# A minibinder interface on a bacterial Dabb family protein

The target is a bacterial protein of the Dabb family, possibly a single domain of it. Its binding site spans a helical face, a short loop and the adjoining strand, and mixes hydrophobic with charged side chains.

Target sequence: MIQHIVLFRVKDGTPRELQQKACDRLEGLAGKIPGVRSLKAGLDIGVSGNFDFGLVAELDDQAALDRFSTDAGHLDVAYWILEFREEIAILDIAR

Starting binder: SSRRRRRIKKAYGHKFKRAFRMLAEALAAAAAAGATAAATTTNTTNTNTTTITTIINLIKYIEFLHMNYQFALEKEEREERERRRQQ

Computed backbone of the complex, before any changes:
């Protein structure tokens, strides 16, 4: 099992409503990609210096991560996030 | 700063190598499916559609990786210039 963690920092002036929409669209991928056991996304609680929002996905294995990475629905969301994202950090934990 | 750029290149290099391997495998599967269809008169429409969709998605993913790589390099360049200005 792989725990896939992604953190996003947004460009200055990005509305929180847009960030919440990003979380909603990411969670909307749950149950649509084989091997993705769960996908949760949310905004930071507002701590200065933290990333702005992120996700945690529980994936069966590397094949599930490959399917998630190349999924058309996921790519649509990911390309859209690029429009307001300043920074991304990725961590994949083997469980 | 060259150390930070090497880290970025290494991280994306692995992702690119994996993506290209997946694409090569998908292309090989498409070639095999075409050869099988010619030999057997089987219904190849569903197989070809799935294989083509897989290839399209992989190409889109590779383009996405390229954009992320360029973003990371541009961000590092901006941060390096800022560090130089403060020195």
């Amino acid at each position: 099992m792989i725990q896939h963690i992604v953190l996003f920092r947004v460009k200055d002036g990005t509305p929180r409503e847009l960030q919440q929409k990003a979380c909603d669209r990411l969670e909307g991928l749950a149950g649509k990609i084989p091997g993705v056991r769960s996908l949760k996304a949310g905004l930071d609680i507002g701590v200065s210096g933290n990333f702005d929002f992120g996700l945690v996905a529980e994936l069966d294995d590397q094949a599930a991560l490959d399917r998630f990475s190349t999924d058309a629905g996921h790519l649509d969301v990911a390309y859209w996030i690029l429009e307001f994202r300043e920074e991304i950090a990725i961590l994949d934990i083997a469980r | 700063s060259s150390r930070r750029r090497r880290r970025i290149k290494k991280a994306y290099g692995h992702k690119f190598k994996r993506a290209f391997r997946m694409l090569a495998e998908a292309l090989a599967a498409a070639a095999a499916a075409g050869a099988t269809a010619a030999a057997t008169t089987t219904n190849t429409t569903n197989t070809n559609t799935t294989t083509i969709t897989t290839i399209i998605n992989l190409i889109k993913y590779i383009e996405f990786l390229h954009m992320n790589y360029q973003f990371a390099l541009e961000k590092e360049e901006r941060e390096e210039r800022e560090r130089r200005r403060q020195q």

The 87-residue minibinder meets this site with two helices, mainly the second. All structures and effects reported here come from a prediction model's assessment of the interface, not from measurement. Each candidate carries two binder mutations and is compared with the parent sequence, the best design up to that point.

## The target's helical face and neighboring loop

Candidate 1 combines Lys60Trp and Asn68Ile. In the parent, binder Lys60 makes a backbone hydrogen bond to target Tyr79, and binder Asn68 hydrogen-bonds to target Arg85. The candidate is predicted to bind far worse, and the model cannot place it reliably. Hydrophobic side chains may be unsuitable near target Asp76 and Arg85, though either mutation could be responsible.

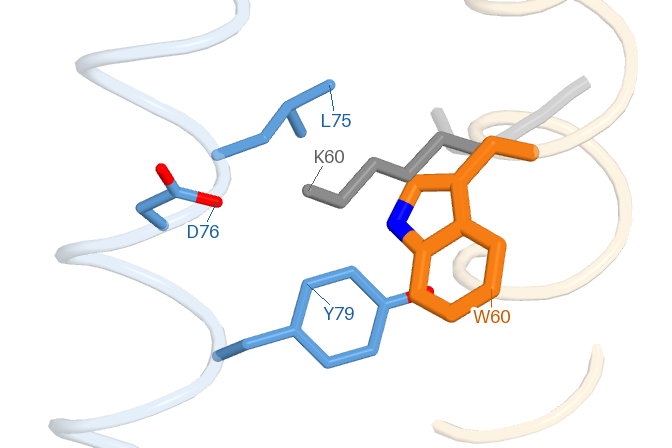
Lys60Trp is overlaid on the parent's pose near target Leu75, Asp76 and Tyr79, with the old side chain gray, the new one orange and target residues blue. Each close-up shows one of several predicted models, with close polar atoms joined by dashes; the discussion ignores those that don't recur across predictions.

Candidate 2 carries Leu58Ile and Tyr61Phe. Binder Leu58 only grazes target Thr70, while Tyr61 lies against target Ser69, Thr70 and Leu75. Predicted affinity is about the same, and the parent stays. Ile58 remains peripheral, and Phe61 keeps the serine and threonine contacts but loses the leucine. The tyrosine hydroxyl appears dispensable.

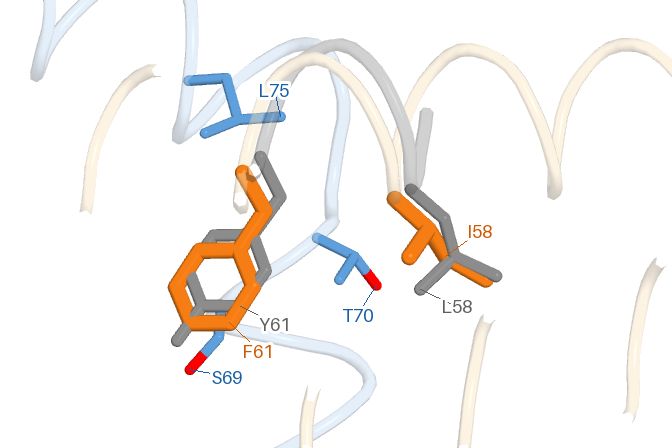
Tyr61Phe and Leu58Ile are shown with target Ser69, Thr70 and Leu75.

In candidate 3, Asn68Leu replaces the hydrogen-bond partner of target Arg85, and Lys75Val replaces a residue that packs and forms a salt bridge with target Glu87. The modelled interaction gets weaker. Binder Leu68 settles against target Ile88, while Val75 scarcely reaches target Glu86 and Glu87. The new hydrophobic contact probably cannot make up for the lost polar bond and the shorter reach.

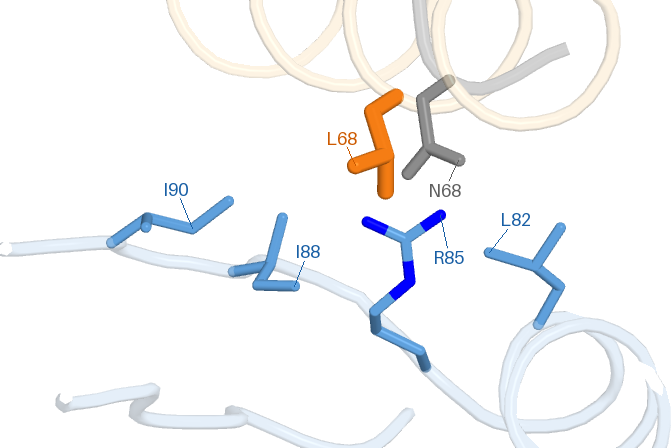
Asn68Leu is shown with target Leu82, Arg85, Ile88 and Ile90.

Candidate 4 pairs Lys15Arg, at a residue that brushes target Ile90, with Tyr61Met, at the ring lying on target Ser69, Thr70 and Leu75. It is a poorer predicted binder. Binder Arg15 stays marginal, and Met61 keeps the same partners as Phe61 did, so the contacts do not explain the decline. A flat ring may fit this surface better than a flexible chain.

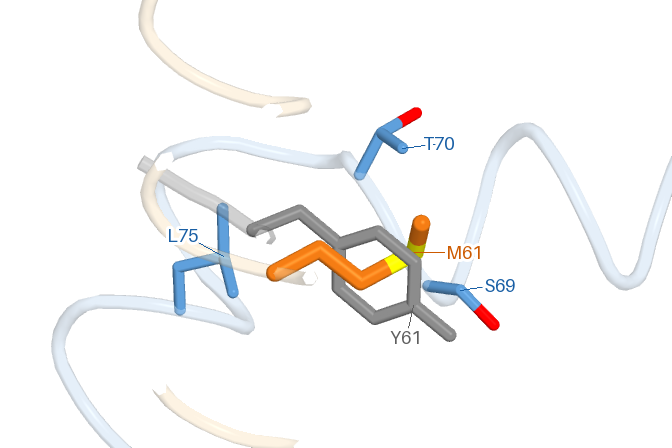
Tyr61Met is shown beside target Ser69, Thr70 and Leu75.

Candidate 5 introduces Arg18Trp and Tyr61Val. Binder Arg18 rests on target Gln62 and forms a salt bridge with target Asp66, and Tyr61 covers the patch around target Thr70. By the model, this candidate is far less likely to bind, and it has no dependable pose. Valine may cover too little surface, consistent with a preference for a ring, but the bulky tryptophan could also interfere.

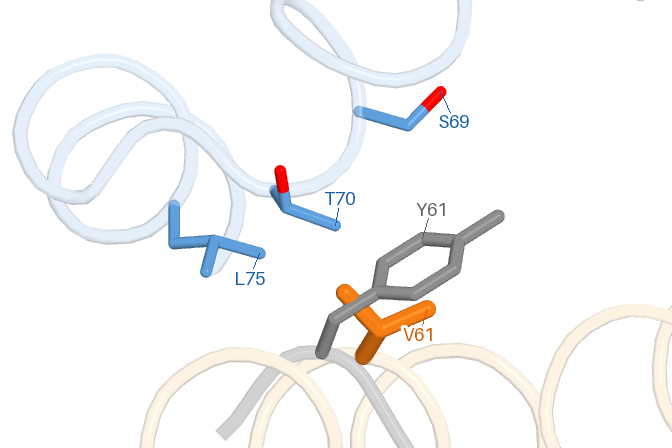
Tyr61Val is shown with target Ser69, Thr70 and Leu75.

## Contacts along the length of the site

In candidate 6, Arg18Ala removes the side chain that meets target Gln62 and Asp66, and Phe71Asp replaces a ring resting on target Leu82. The modelled interaction is essentially unchanged, so neither mutation is kept. Binder Ala18 has no lasting contact, while Asp71 forms a salt bridge with target Arg85. Binder Tyr61 and Phe64 leave target Leu75, and binder Arg78 loses its salt bridge to target Glu86. The new charge pair may offset these losses, or they may matter little.

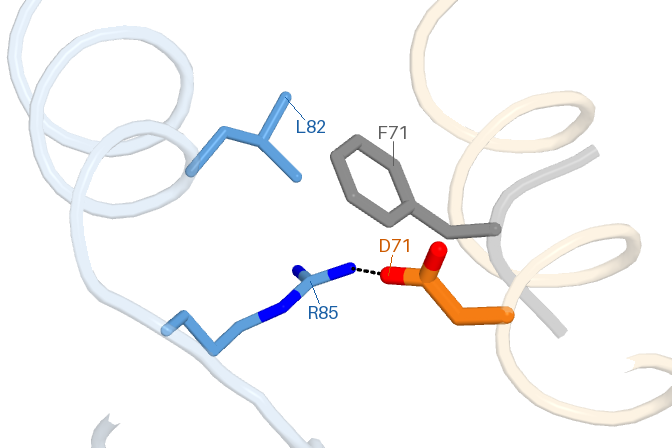
Phe71Asp is shown with target Leu82 and Arg85.

Candidate 7 combines Met22Ile and Phe64Tyr. Binder Met22 leans on target Asp66. Phe64 sits among target Leu75, Ala78, Tyr79 and Leu82, with a backbone hydrogen bond to that tyrosine. Predicted affinity is much lower, and no reliable complex emerges. A hydroxyl may be costly to bury in this hydrophobic patch, although the branched isoleucine may contribute.

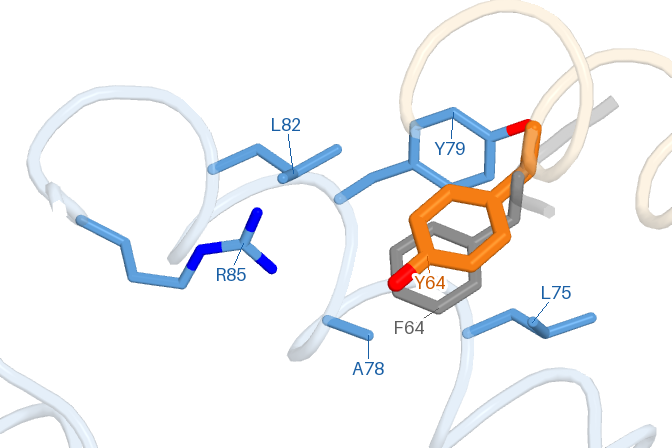
Phe64Tyr is overlaid on the parent's pose among target Leu75, Ala78, Tyr79, Leu82 and Arg85.

Candidate 8 carries Asn68Met and Arg78Gly, at the residues bonded to target Arg85 and Glu86, respectively. It is predicted to bind far worse, with its placement uncertain. Methionine is a weak hydrogen-bond partner for arginine, and glycine both removes a charge and tends to destabilize helices. Either effect could account for the result.

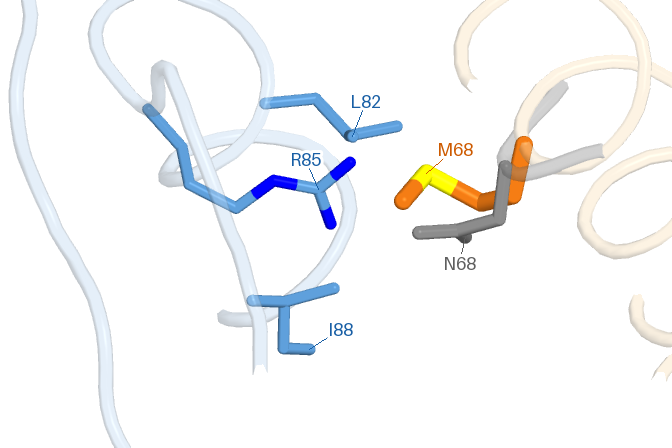
Asn68Met is overlaid on the parent's pose near target Leu82, Arg85 and Ile88.

Candidate 9 pairs Asn57Tyr with Arg78His. Binder Asn57 lightly touches target Thr70, Ala72 and Leu75, and Arg78 pairs with target Glu86. The modelled interaction gets much weaker, leaving no trustworthy pose. Tyrosine may crowd the target's helix, and histidine is shorter than arginine and mostly uncharged. Loss of the salt bridge alone is a doubtful explanation, since candidate 6 tolerates it.

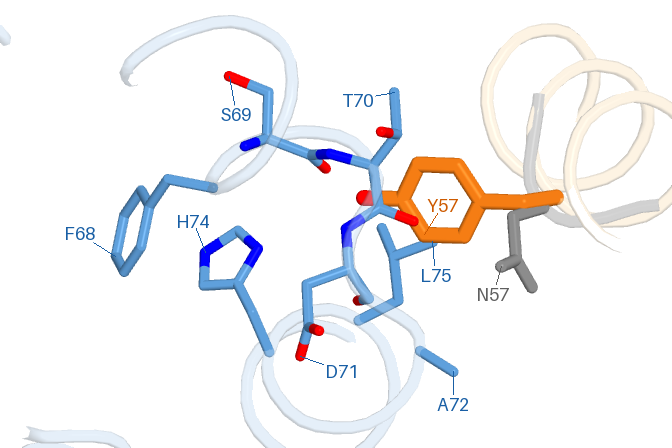
Asn57Tyr is overlaid on the parent's pose near target Thr70, Ala72, His74 and Leu75.

In candidate 10, Asn57Thr alters the same light contact with target Thr70, Ala72 and Leu75, and Met67Glu replaces a side chain lying on target Tyr79 and Leu82. This is a far poorer predicted binder, which the model cannot position with confidence. A carboxylate on a hydrophobic patch is a plausible cause, though a need for asparagine at binder position 57 is not excluded.

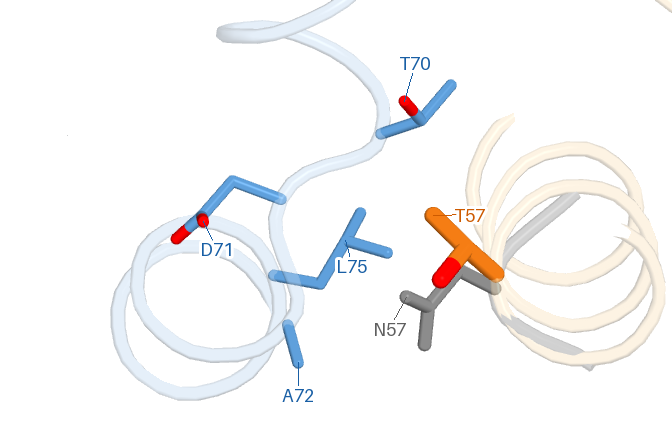
Asn57Thr is overlaid on the parent's pose near target Thr70, Asp71, Ala72 and Leu75.

Candidate 11 introduces Leu58Met, at the faint contact with target Thr70, and Phe71Trp, at the contact with target Leu82. Predicted affinity hardly moves, and the parent is retained. Binder Met58 remains peripheral. Trp71 lies on target Glu86 and Glu87 and hydrogen-bonds to the backbone of the former, while binder Phe64 loses target Leu75. Position 71 seems able to trade partners at little cost.

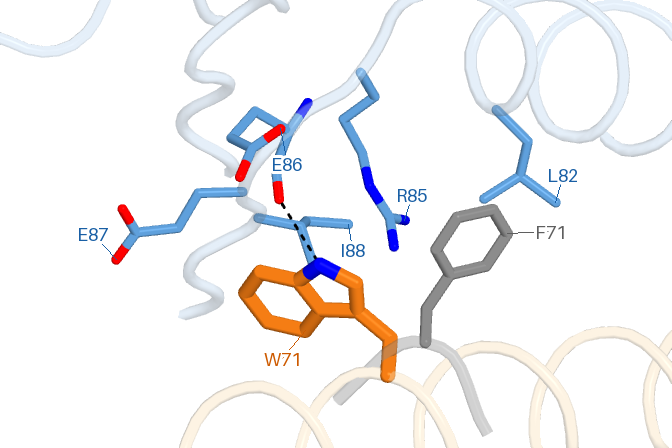
Phe71Trp is shown with target Leu82, Arg85, Glu86, Glu87 and Ile88.

## Around target Tyr79 and Arg85

Candidate 12 combines Lys60Met and Phe64Gly. Both original residues make backbone hydrogen bonds to target Tyr79, and binder Phe64 also fills the patch formed by target Leu75, Ala78, Tyr79 and Leu82. The candidate is much less likely to bind, by the model, and its pose is unresolved. Glycine presumably leaves the patch empty and loosens the helix, while methionine removes a positive charge near target Asp76.

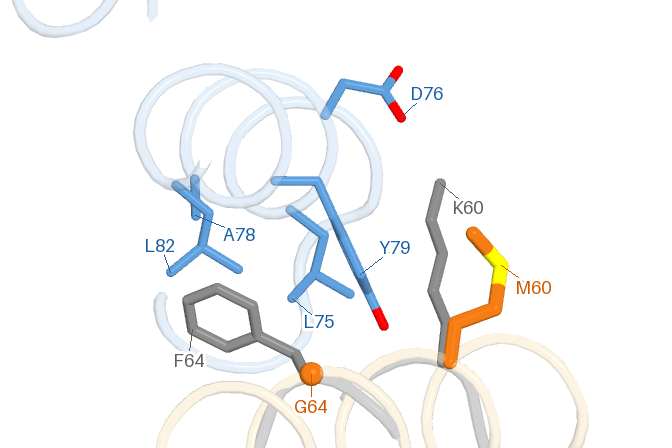
Phe64Gly and Lys60Met are overlaid on the parent's pose with target Leu75, Asp76, Ala78, Tyr79 and Leu82.

Candidate 13 carries Lys60Arg and Asn68Asp, at the residues hydrogen-bonded to target Tyr79 and Arg85, respectively. It is predicted to bind better and becomes the parent sequence. Binder Arg60 keeps the backbone bond, lies against target Leu75 and forms a salt bridge with target Asp76. Binder Asp68 forms another with target Arg85, and binder Phe71 shifts from target Leu82 to Arg85 and Glu86. Charge complementarity is the likely reason, consistent with the declines whenever position 60 or 68 becomes hydrophobic, but the credit cannot be divided between the mutations.

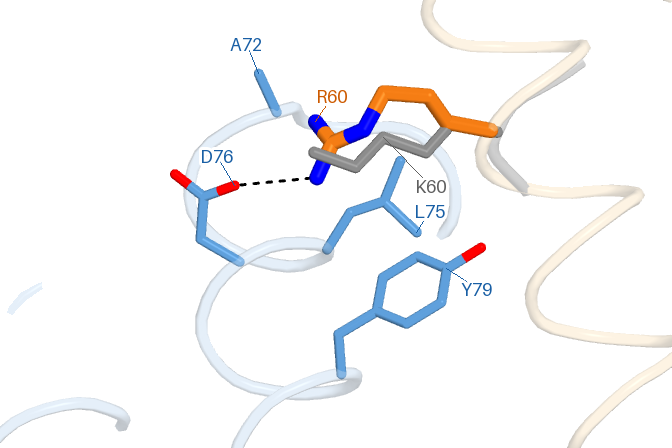
Lys60Arg is shown with target Ala72, Leu75, Asp76 and Tyr79.

## The target strand and the interface margins

Candidate 14 adds Phe71Val and Lys75Met to the new parent, where binder Phe71 contacts target Arg85 and Glu86, and Lys75 lies along target Glu86 and Glu87. The modelled interaction stays about level, and neither mutation is carried forward. Binder Val71 moves onto target Leu82, Met75 keeps both glutamate contacts, and binder Glu79 comes near the like-charged target Glu87. Packing may matter more than positive charge at binder position 75.

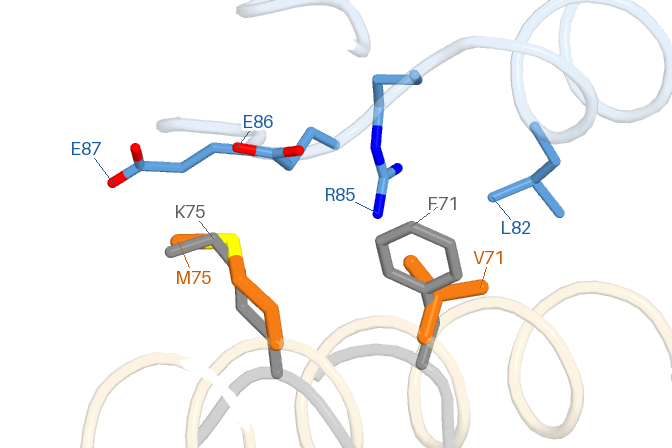
Phe71Val and Lys75Met are shown with target Leu82, Arg85, Glu86 and Glu87.

Candidate 15 pairs Arg18Asn with Phe64His. Binder Arg18 engages target Gln62 and Asp66, and Phe64 now rests on target Ala78, Tyr79 and Leu82. Predicted affinity is far lower. Yet His64 keeps those contacts, Asn18 hydrogen-bonds to target Asp66, and binder Arg21 takes over the salt bridge, so the contacts offer little explanation. Because candidate 6 tolerates losing Arg18, the more polar ring in the hydrophobic patch is the likelier cause.

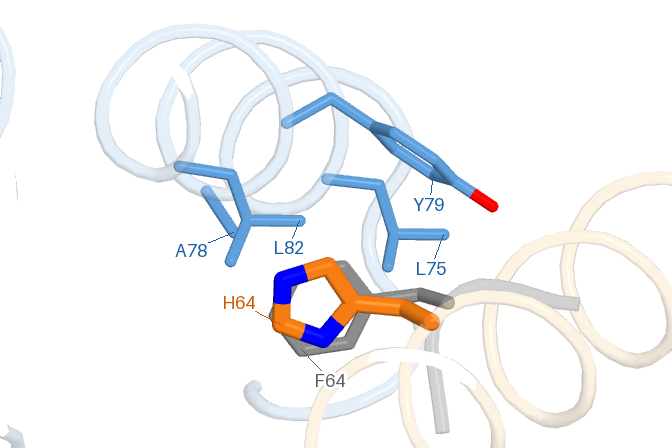
Phe64His is shown with target Leu75, Ala78, Tyr79 and Leu82.

In candidate 16, Phe71Met replaces the ring on target Arg85 and Glu86, and Lys75Leu replaces the lysine along target Glu86 and Glu87. The modelled interaction gets stronger, and both mutations enter the parent sequence. Binder Met71 spans target Leu82 and Arg85, whereas Val71 reached only the leucine. Binder Leu75 keeps both glutamate contacts, and binder Glu79 again approaches target Glu87. Methionine's flexible reach and leucine's helix-friendly bulk may improve the fit, though neither is tested alone.

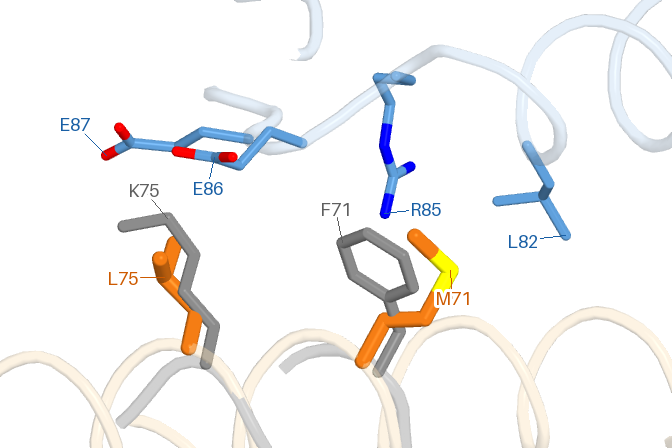
Phe71Met and Lys75Leu are shown with target Leu82, Arg85, Glu86 and Glu87.

Candidate 17 introduces Leu27Glu and Ala39Asn in the binder's first helix, where neither original residue consistently touches the target. It is predicted to bind far worse, without a reliable pose, and the parent stands. Interface contacts cannot explain this, but the polar replacements may disturb the binder's own fold.

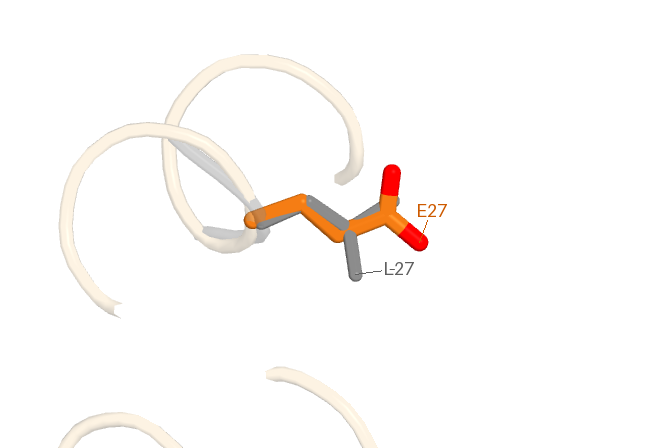
Leu27Glu is overlaid on the parent's pose, with no target residue close enough to draw.

## The interface as a whole

The best design is candidate 16, which carries Lys60Arg, Asn68Asp, Phe71Met and Lys75Leu. It is a far better predicted binder than the starting design, and its interface is modelled with confidence.

Final binder: SSRRRRRIKKAYGHKFKRAFRMLAEALAAAAAAGATAAATTTNTTNTNTTTITTIINLIRYIEFLHMDYQMALELEEREERERRRQQ

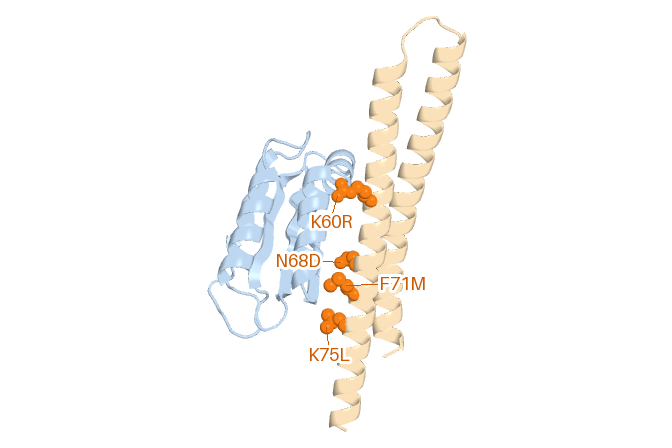
The final complex is shown with the target pale blue, the binder pale orange and the side chains that differ from the start as orange spheres.

The predictions favor a hydrophobic center flanked by complementary charges, although paired mutations leave each position's role an inference. Binder Phe64 and Met67 cover the patch around target Tyr79 and Leu82, and tyrosine or phenylalanine at binder position 61 covers target Ser69 and Thr70. On either side, binder Arg60 pairs with target Asp76, and binder Asp68 with target Arg85. Toward the strand, the model prefers binder Met71 together with Leu75, though position 71 accepts varied side chains. Binder position 58 is tolerant, and the salt bridges from binder Arg18 and Arg78 can be lost when other contacts change.

The predictions argue against polar rings or glycine at binder position 64, an acid at 67, non-aromatic residues at 61 and hydrophobic residues at 60 or 68. They also suggest keeping binder Asn57 and Arg78, and avoiding polar replacements for binder Leu27 and Ala39, which may support the fold from outside the interface.